Student: The target is a gene transfer agent family protein from Emcibacter.

Target sequence: MRGREVRLTLDGRERLCVPSFRAIIEIEERLGGLVGLASRAADGDIGLREVSVILWATMDERPVFEDLGQMVLSAGLVNVMAAVRDLLAICLTGGGEPVLPGKS

Starting binder: SVEDLPPITRGEFRQFKRELKAFMRALVAELRKLAREGKMGTEKFNQTARILVAAIDISAAIKTATPRQIQAYRLDAEELVRMFEALQ

Modelled complex:
């Protein structure tokens, strides 16, 4: 079961990301449609800008955007990518029951 | 069960990864088509999106899975393909 929250460590602190309606609108305004973005993220075909926008838009306590970008650089893109993919999946479906029940 | 499956070979795994990527691209293309047709929010759109999320989850899971677990995920992906075909 996929929840509606994602947690990750940035700058030595646990950060909470919760995709909201507003966050989704902000992501699409800056990065384009969610469907294409999720596919690119699954392929590893997104960079610092996309990752930073997605994390920033969904964070419950938003740092200044440039500061977040530096935190992502320090953590490394590889280390935050799982959280970003989770966030995009939640944006697409709202979380909940997997389509293939009982399989994992 | 997973322990009853043969481990995936390296060649089979490379082919599975290629096929999974192609499938995800097909799902994306369908979702974009439905959005252009004004069909976002329909059952067909929602189910296609859930299949895409499941495919993305498989793509992530196989990065740390054992060869037997990857065989189980390949069977799951085949079921996702059948579900998508049924929506067509």
């Amino acid at each position: 079961m996929r929840g509606r929250e994602v947690r990750l460590t940035l700058d030595g602190r646990e950060r909470l990301c919760v995709p909201s309606f507003r966050a989704i609108i902000e992501i699409e305004e800056r990065l384009g449609g969610l469907v294409g973005l999720a596919s690119r993220a699954a392929d590893g075909d997104i960079g610092l800008r996309e990752v930073s926008v997605i994390l920033w838009a969904t964070m419950d306590e938003r740092p200044v955007f440039e500061d977040l970008g530096q935190m992502v650089l320090s953590a490394g893109l590889v280390n935050v990518m799982a959280a970003v993919r989770d966030l995009l999946a939640i944006c697409l479906t709202g979380g909940g029951e997997p389509v293939l029940p009982g399989k994992s | 069960s997973v322990e009853d499956l043969p481990p995936i070979t390296r060649g089979e795994f490379r082919q599975f990864k290629r096929e999974l990527k192609a499938f995800m691209r097909a799902l994306v293309a369908e979702l974009r088509k439905l959005a252009r047709e004004g069909k976002m929010g329909t059952e067909k759109f929602n189910q296609t999106a859930r299949i895409l999320v499941a495919a993305i989850d498989i793509s992530a899971a196989i990065k740390t899975a054992t060869p037997r677990q990857i065989q189980a995920y390949r069977l799951d992906a085949e079921e996702l393909v059948r579900m998508f075909e049924a929506l067509q």

Tutor: Every structure and outcome here is a computed prediction, untested by experiment.

Student: What does the first trial, R25I+M83Q, do to the binder?

Tutor: Predicted affinity falls. In the starting baseline, binder R25 grazes target D43, and M83, on helix 3, rests against target V99. Polar glutamine may suit that valine less well, but the variant has no reliable pose, and either mutation could be responsible.

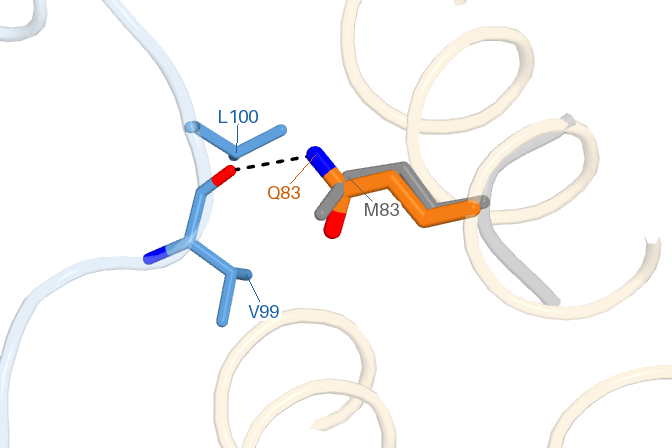
M83Q is shown near target V99 and L100, with the old side chain gray, the new one orange and target residues blue. In every panel, a dashed line is a polar contact in that particular model; the description keeps to bonds found in a majority of the models.

Student: What about M24L+E79F?

Tutor: Predicted affinity holds about level, so the baseline stays. Binder M24 lies against target A42, whereas leucine only brushes target D43. F79 keeps glutamate's contact with target L100 and adds P101, while binder D76 loses target K103. Gains and losses may cancel.

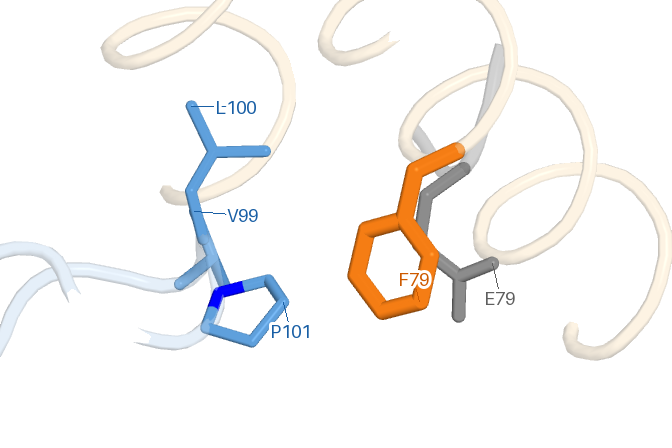
E79F is shown with target V99, L100 and P101.

Student: And A35K+R50E?

Tutor: Predicted affinity rises sharply, making this the baseline. Binder K35 grazes target V35, where alanine had no steady contact. E50, on helix 2, still touches target T93 but lacks arginine's hydrogen bond to its backbone.

The pose also shifts: binder N46, A49 and V53 gain target T93, L92 and R85, respectively. Binder V28 leaves target V35, binder V53 leaves target T93, and binder D57 loses its salt bridge to target R2. This trial alone cannot divide the credit between the mutations.

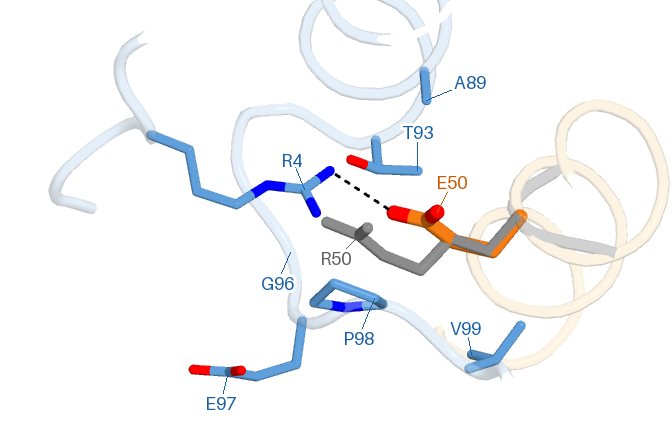
R50E is shown near target R4, T93 and V99, with the old binder laid onto the new pose.

Student: How does F45V+I56Y fare?

Tutor: It brings a large fall in predicted affinity, with no dependable pose. Binder F45 normally contacts target V35, and binder I56 nestles against target A41, A42 and R85. Valine may leave a gap, while tyrosine may crowd the alanines.

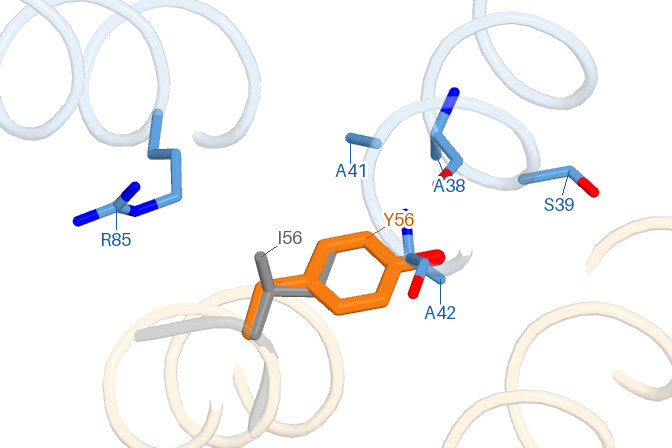
I56Y is overlaid on the earlier pose, near target A41, A42 and R85.

Student: What happens with I56T+D57S?

Tutor: Predicted affinity falls steeply, and the binder cannot be confidently placed. Threonine offers less hydrophobic surface to target A41 and A42. Serine lacks the charge for the salt bridge that binder D57 now makes with target R85. Either loss could matter.

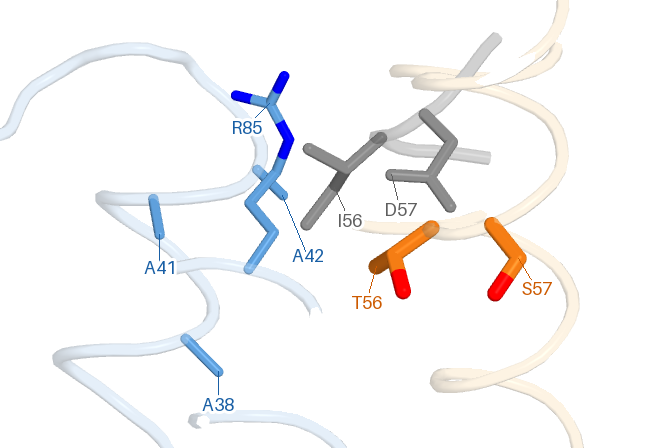
I56T+D57S is shown with target A38, A41, A42 and R85.

Student: And N46F+A54D?

Tutor: Predicted affinity drops far below the baseline. Binder position 46 keeps touching target T93, while 54 trades packing against target L100 for a salt bridge with target R2. Binder V53 also loses target R85. The new charge pair may not repay the lost packing, though the phenylalanine could share the blame.

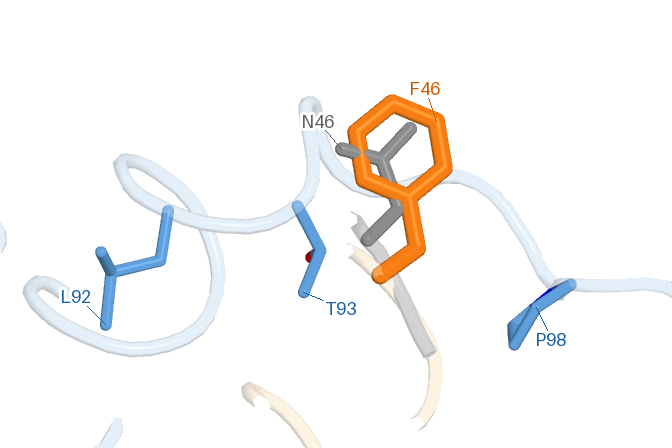
N46F is shown beside target L92, T93 and P98.

Student: What does Q47W+I56Q do?

Tutor: It lowers predicted affinity greatly and leaves the pose uncertain. Binder Q47 only skims target V99, whereas I56 sits against target A41, A42 and R85. Losing that branched hydrophobic side chain is a plausible cause, but each replacement of I56 has come with another mutation.

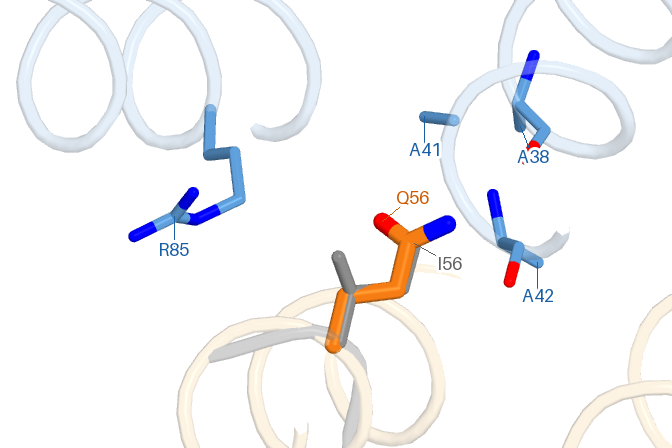
I56Q is overlaid on the earlier pose, beside target A38, A41, A42 and R85.

Student: How about S1N+L75Q?

Tutor: Predicted affinity rises, and both mutations join the baseline. Neither binder position, 1 in a loop or 75 on helix 3, steadily touches the target before or after. Elsewhere, binder D76 gains target L100, and binder R25 loses a salt bridge with target D43. These contacts do not clearly explain the gain.

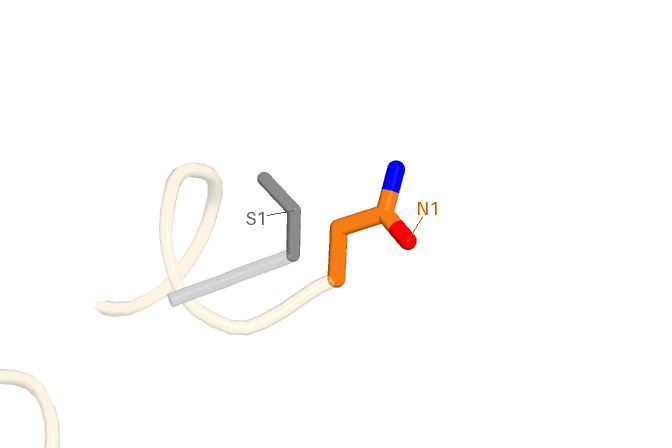
S1N is shown with no target residue close enough to draw.

Student: What comes of A49E+D76N?

Tutor: A steep fall in predicted affinity, without a reliable pose. Binder A49 and D76 lie against target L92 and L100, respectively. A larger, charged glutamate may fit poorly against leucine, though D76N could contribute too.

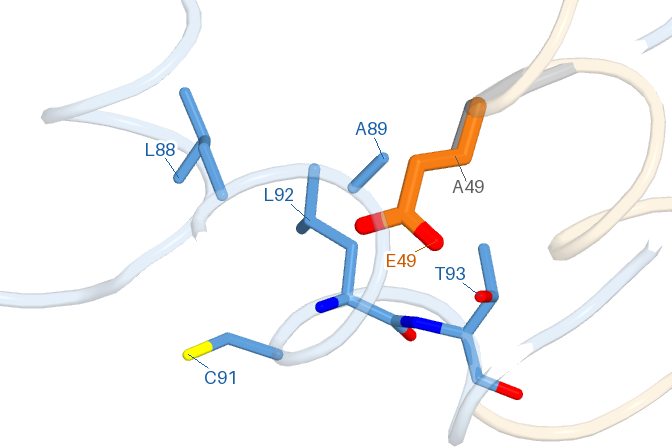
A49E is overlaid on the earlier pose, near target L88, L92 and T93.

Student: What if E50R restores the original arginine?

Tutor: Predicted affinity falls sharply. In this baseline, binder E50 forms a salt bridge with target R2 and touches T93. Arginine keeps T93, reaches target V99 and hydrogen bonds to the backbone of G95 and E97, but the bridge is gone. The pose shifts, costing contacts that include binder M24 with target A42 and binder F45 with target V35. This isolates position 50 and suggests that negative charge near target R2 outweighs the added hydrogen bonds.

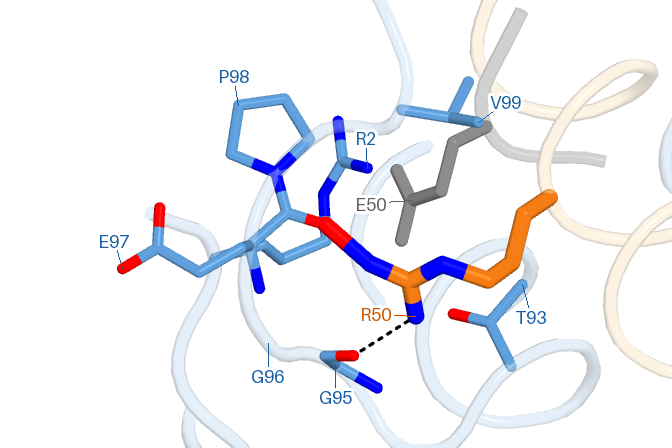
E50R is shown with target R2, T93, G95, E97 and V99.

Student: And E50S?

Tutor: Again predicted affinity falls a long way. Serine loses glamutate's contacts with target R2 and T93, merely brushing P98, V99 and L100. Binder A54 and D76 also lose target L100. Avoiding a positive charge is apparently insufficient; glutamate's own charge and reach seem to matter.

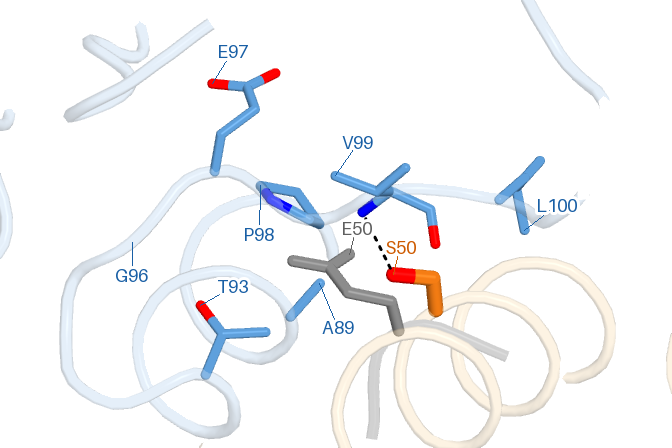
E50S is shown with target T93, P98, V99 and L100.

Student: What does L52Y do?

Tutor: Predicted affinity drops heavily. Binder L52 only lightly touches target A38 and A42, so lost contacts explain little. Tyrosine may be too bulky there or disturb the binder's own packing, but there is no trustworthy pose to check.

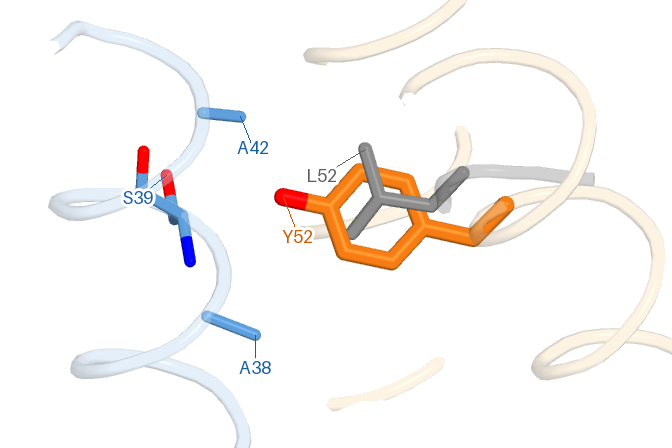
L52Y is shown near target A38, S39 and A42.

Student: And F13L+E50R?

Tutor: The fall in predicted affinity is large. Binder position 13 has no steady target contact either way. R50 touches target T93 and V99 and hydrogen bonds to the G95 backbone, but again forfeits the R2 salt bridge. Binder I51 also loses target V99. This resembles E50R alone, so it says little about F13L.

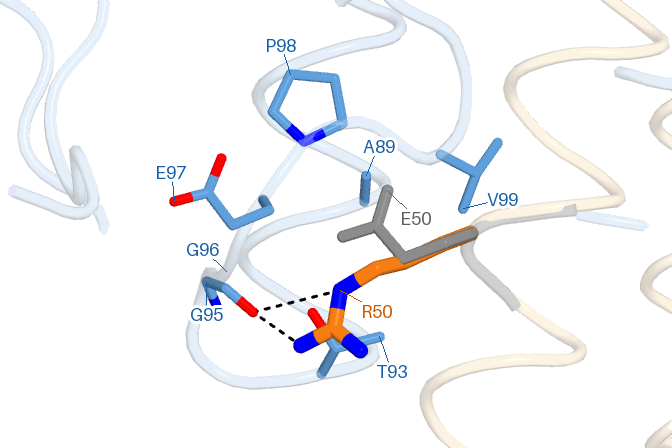
E50R is shown beside target T93, G95 and V99.

Student: How does V53P fare?

Tutor: Predicted affinity plunges, and no convincing pose emerges. Binder V53 contacts target R85 and A89 from within helix 2. Proline cannot donate a backbone hydrogen bond and probably distorts that helix.

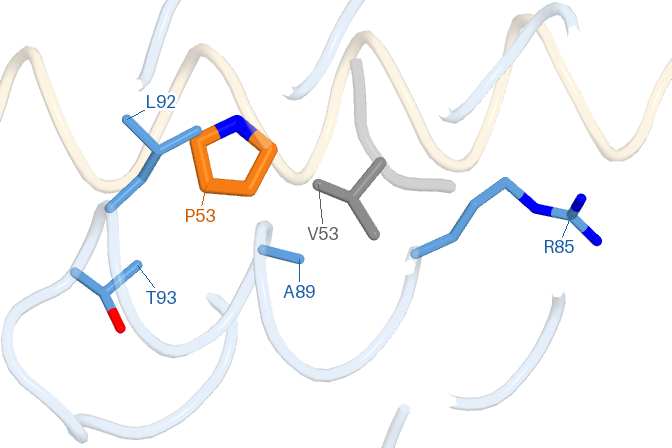
V53P is shown with target R85, A89, L92 and T93.

Student: How does V53F fare?

Tutor: Predicted affinity rises, and this becomes the baseline. Phenylalanine keeps valine's contacts with target R85 and A89 and extends to A38, L88 and L92. The ring appears to fill a largely hydrophobic hollow that valine cannot span. Binder E50 also gains a hydrogen bond to target T93.

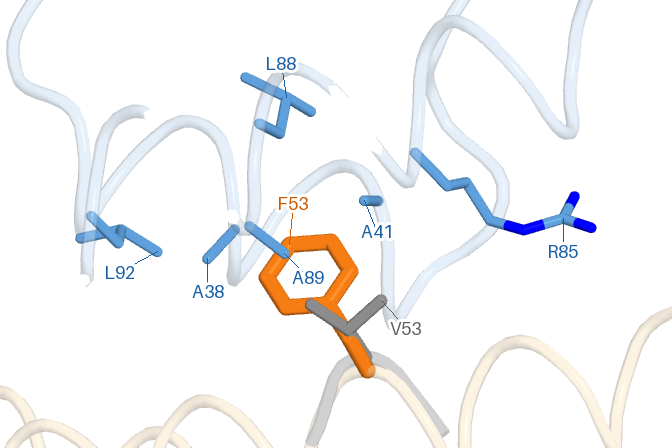
V53F is shown among target A38, R85, L88, A89 and L92.

Student: What about L52E+I58M?

Tutor: Predicted affinity falls greatly, leaving the pose unresolved. Binder L52 grazes target A38 and A42, and binder I58 grazes target L100. A charge in nonpolar surroundings may be costly. Together with L52Y, this hints that leucine's size and hydrophobicity both matter, although I58M is not tested separately.

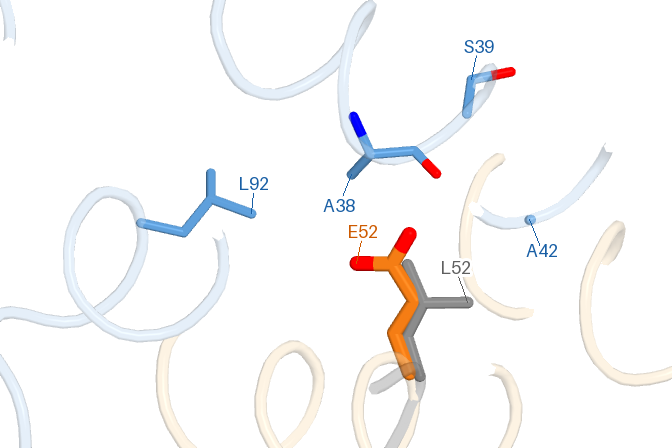
L52E is overlaid on the earlier pose, near target A38, S39, A42 and L92.

Student: And R32Q?

Tutor: Predicted affinity is essentially unchanged, and the baseline stays. Binder R32, on helix 1, hydrogen bonds to target S39, whereas glutamine just skims target V35. That bond seems dispensable.

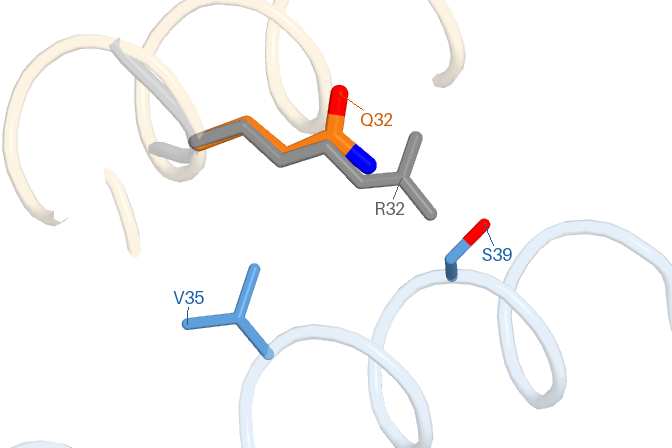
R32Q is shown with target V35 and S39.

Student: Which design is best overall?

Tutor: The one carrying S1N+A35K+R50E+V53F+L75Q. Its predicted affinity is far above the start's, and its interface is modelled with confidence.

Final binder: NVEDLPPITRGEFRQFKRELKAFMRALVAELRKLKREGKMGTEKFNQTAEILFAAIDISAAIKTATPRQIQAYRQDAEELVRMFEALQ

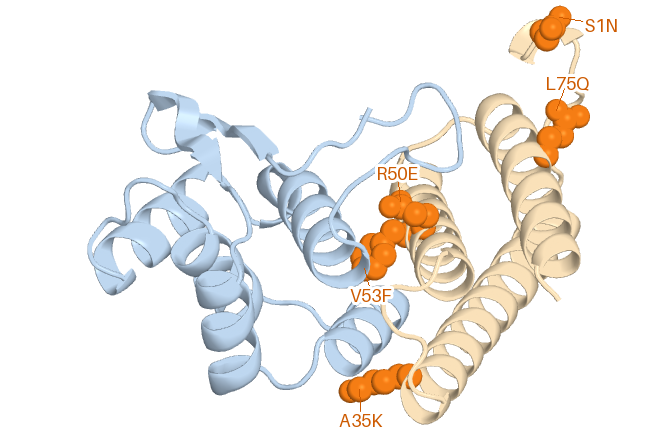
The final complex is shown with the target pale blue, the binder pale orange and side chains that differ from the start as orange spheres.

Student: So what does this target want from a binder?

Tutor: The predictions favor an interface carried by binder helix 2. The clearest preferences are glutamate at 50, pairing with target R2 and hydrogen bonding to T93, and phenylalanine at 53, against target A38, R85, L88, A89 and L92. Leucine at 52 is also worth keeping despite its light contact.

Paired mutations give less certain support for hydrophobic binder F45 against target V35 and L92, a small residue at binder 49, binder I56 against target A41 and A42, and acidic binder D57 beside target R85. On the flanks, helix 1 meets target S39 and A42, while helix 3 lays L80 and M83 against target L100 and V99.

The predictions disfavor arginine or serine at binder 50, proline at 53 and tyrosine at 52, and more tentatively glutamate at 49 or 52 and polar or bulky replacements at 56. They favor complementary charge and snug hydrophobic packing together, since an added salt bridge or hydrogen bond does not ensure higher predicted affinity.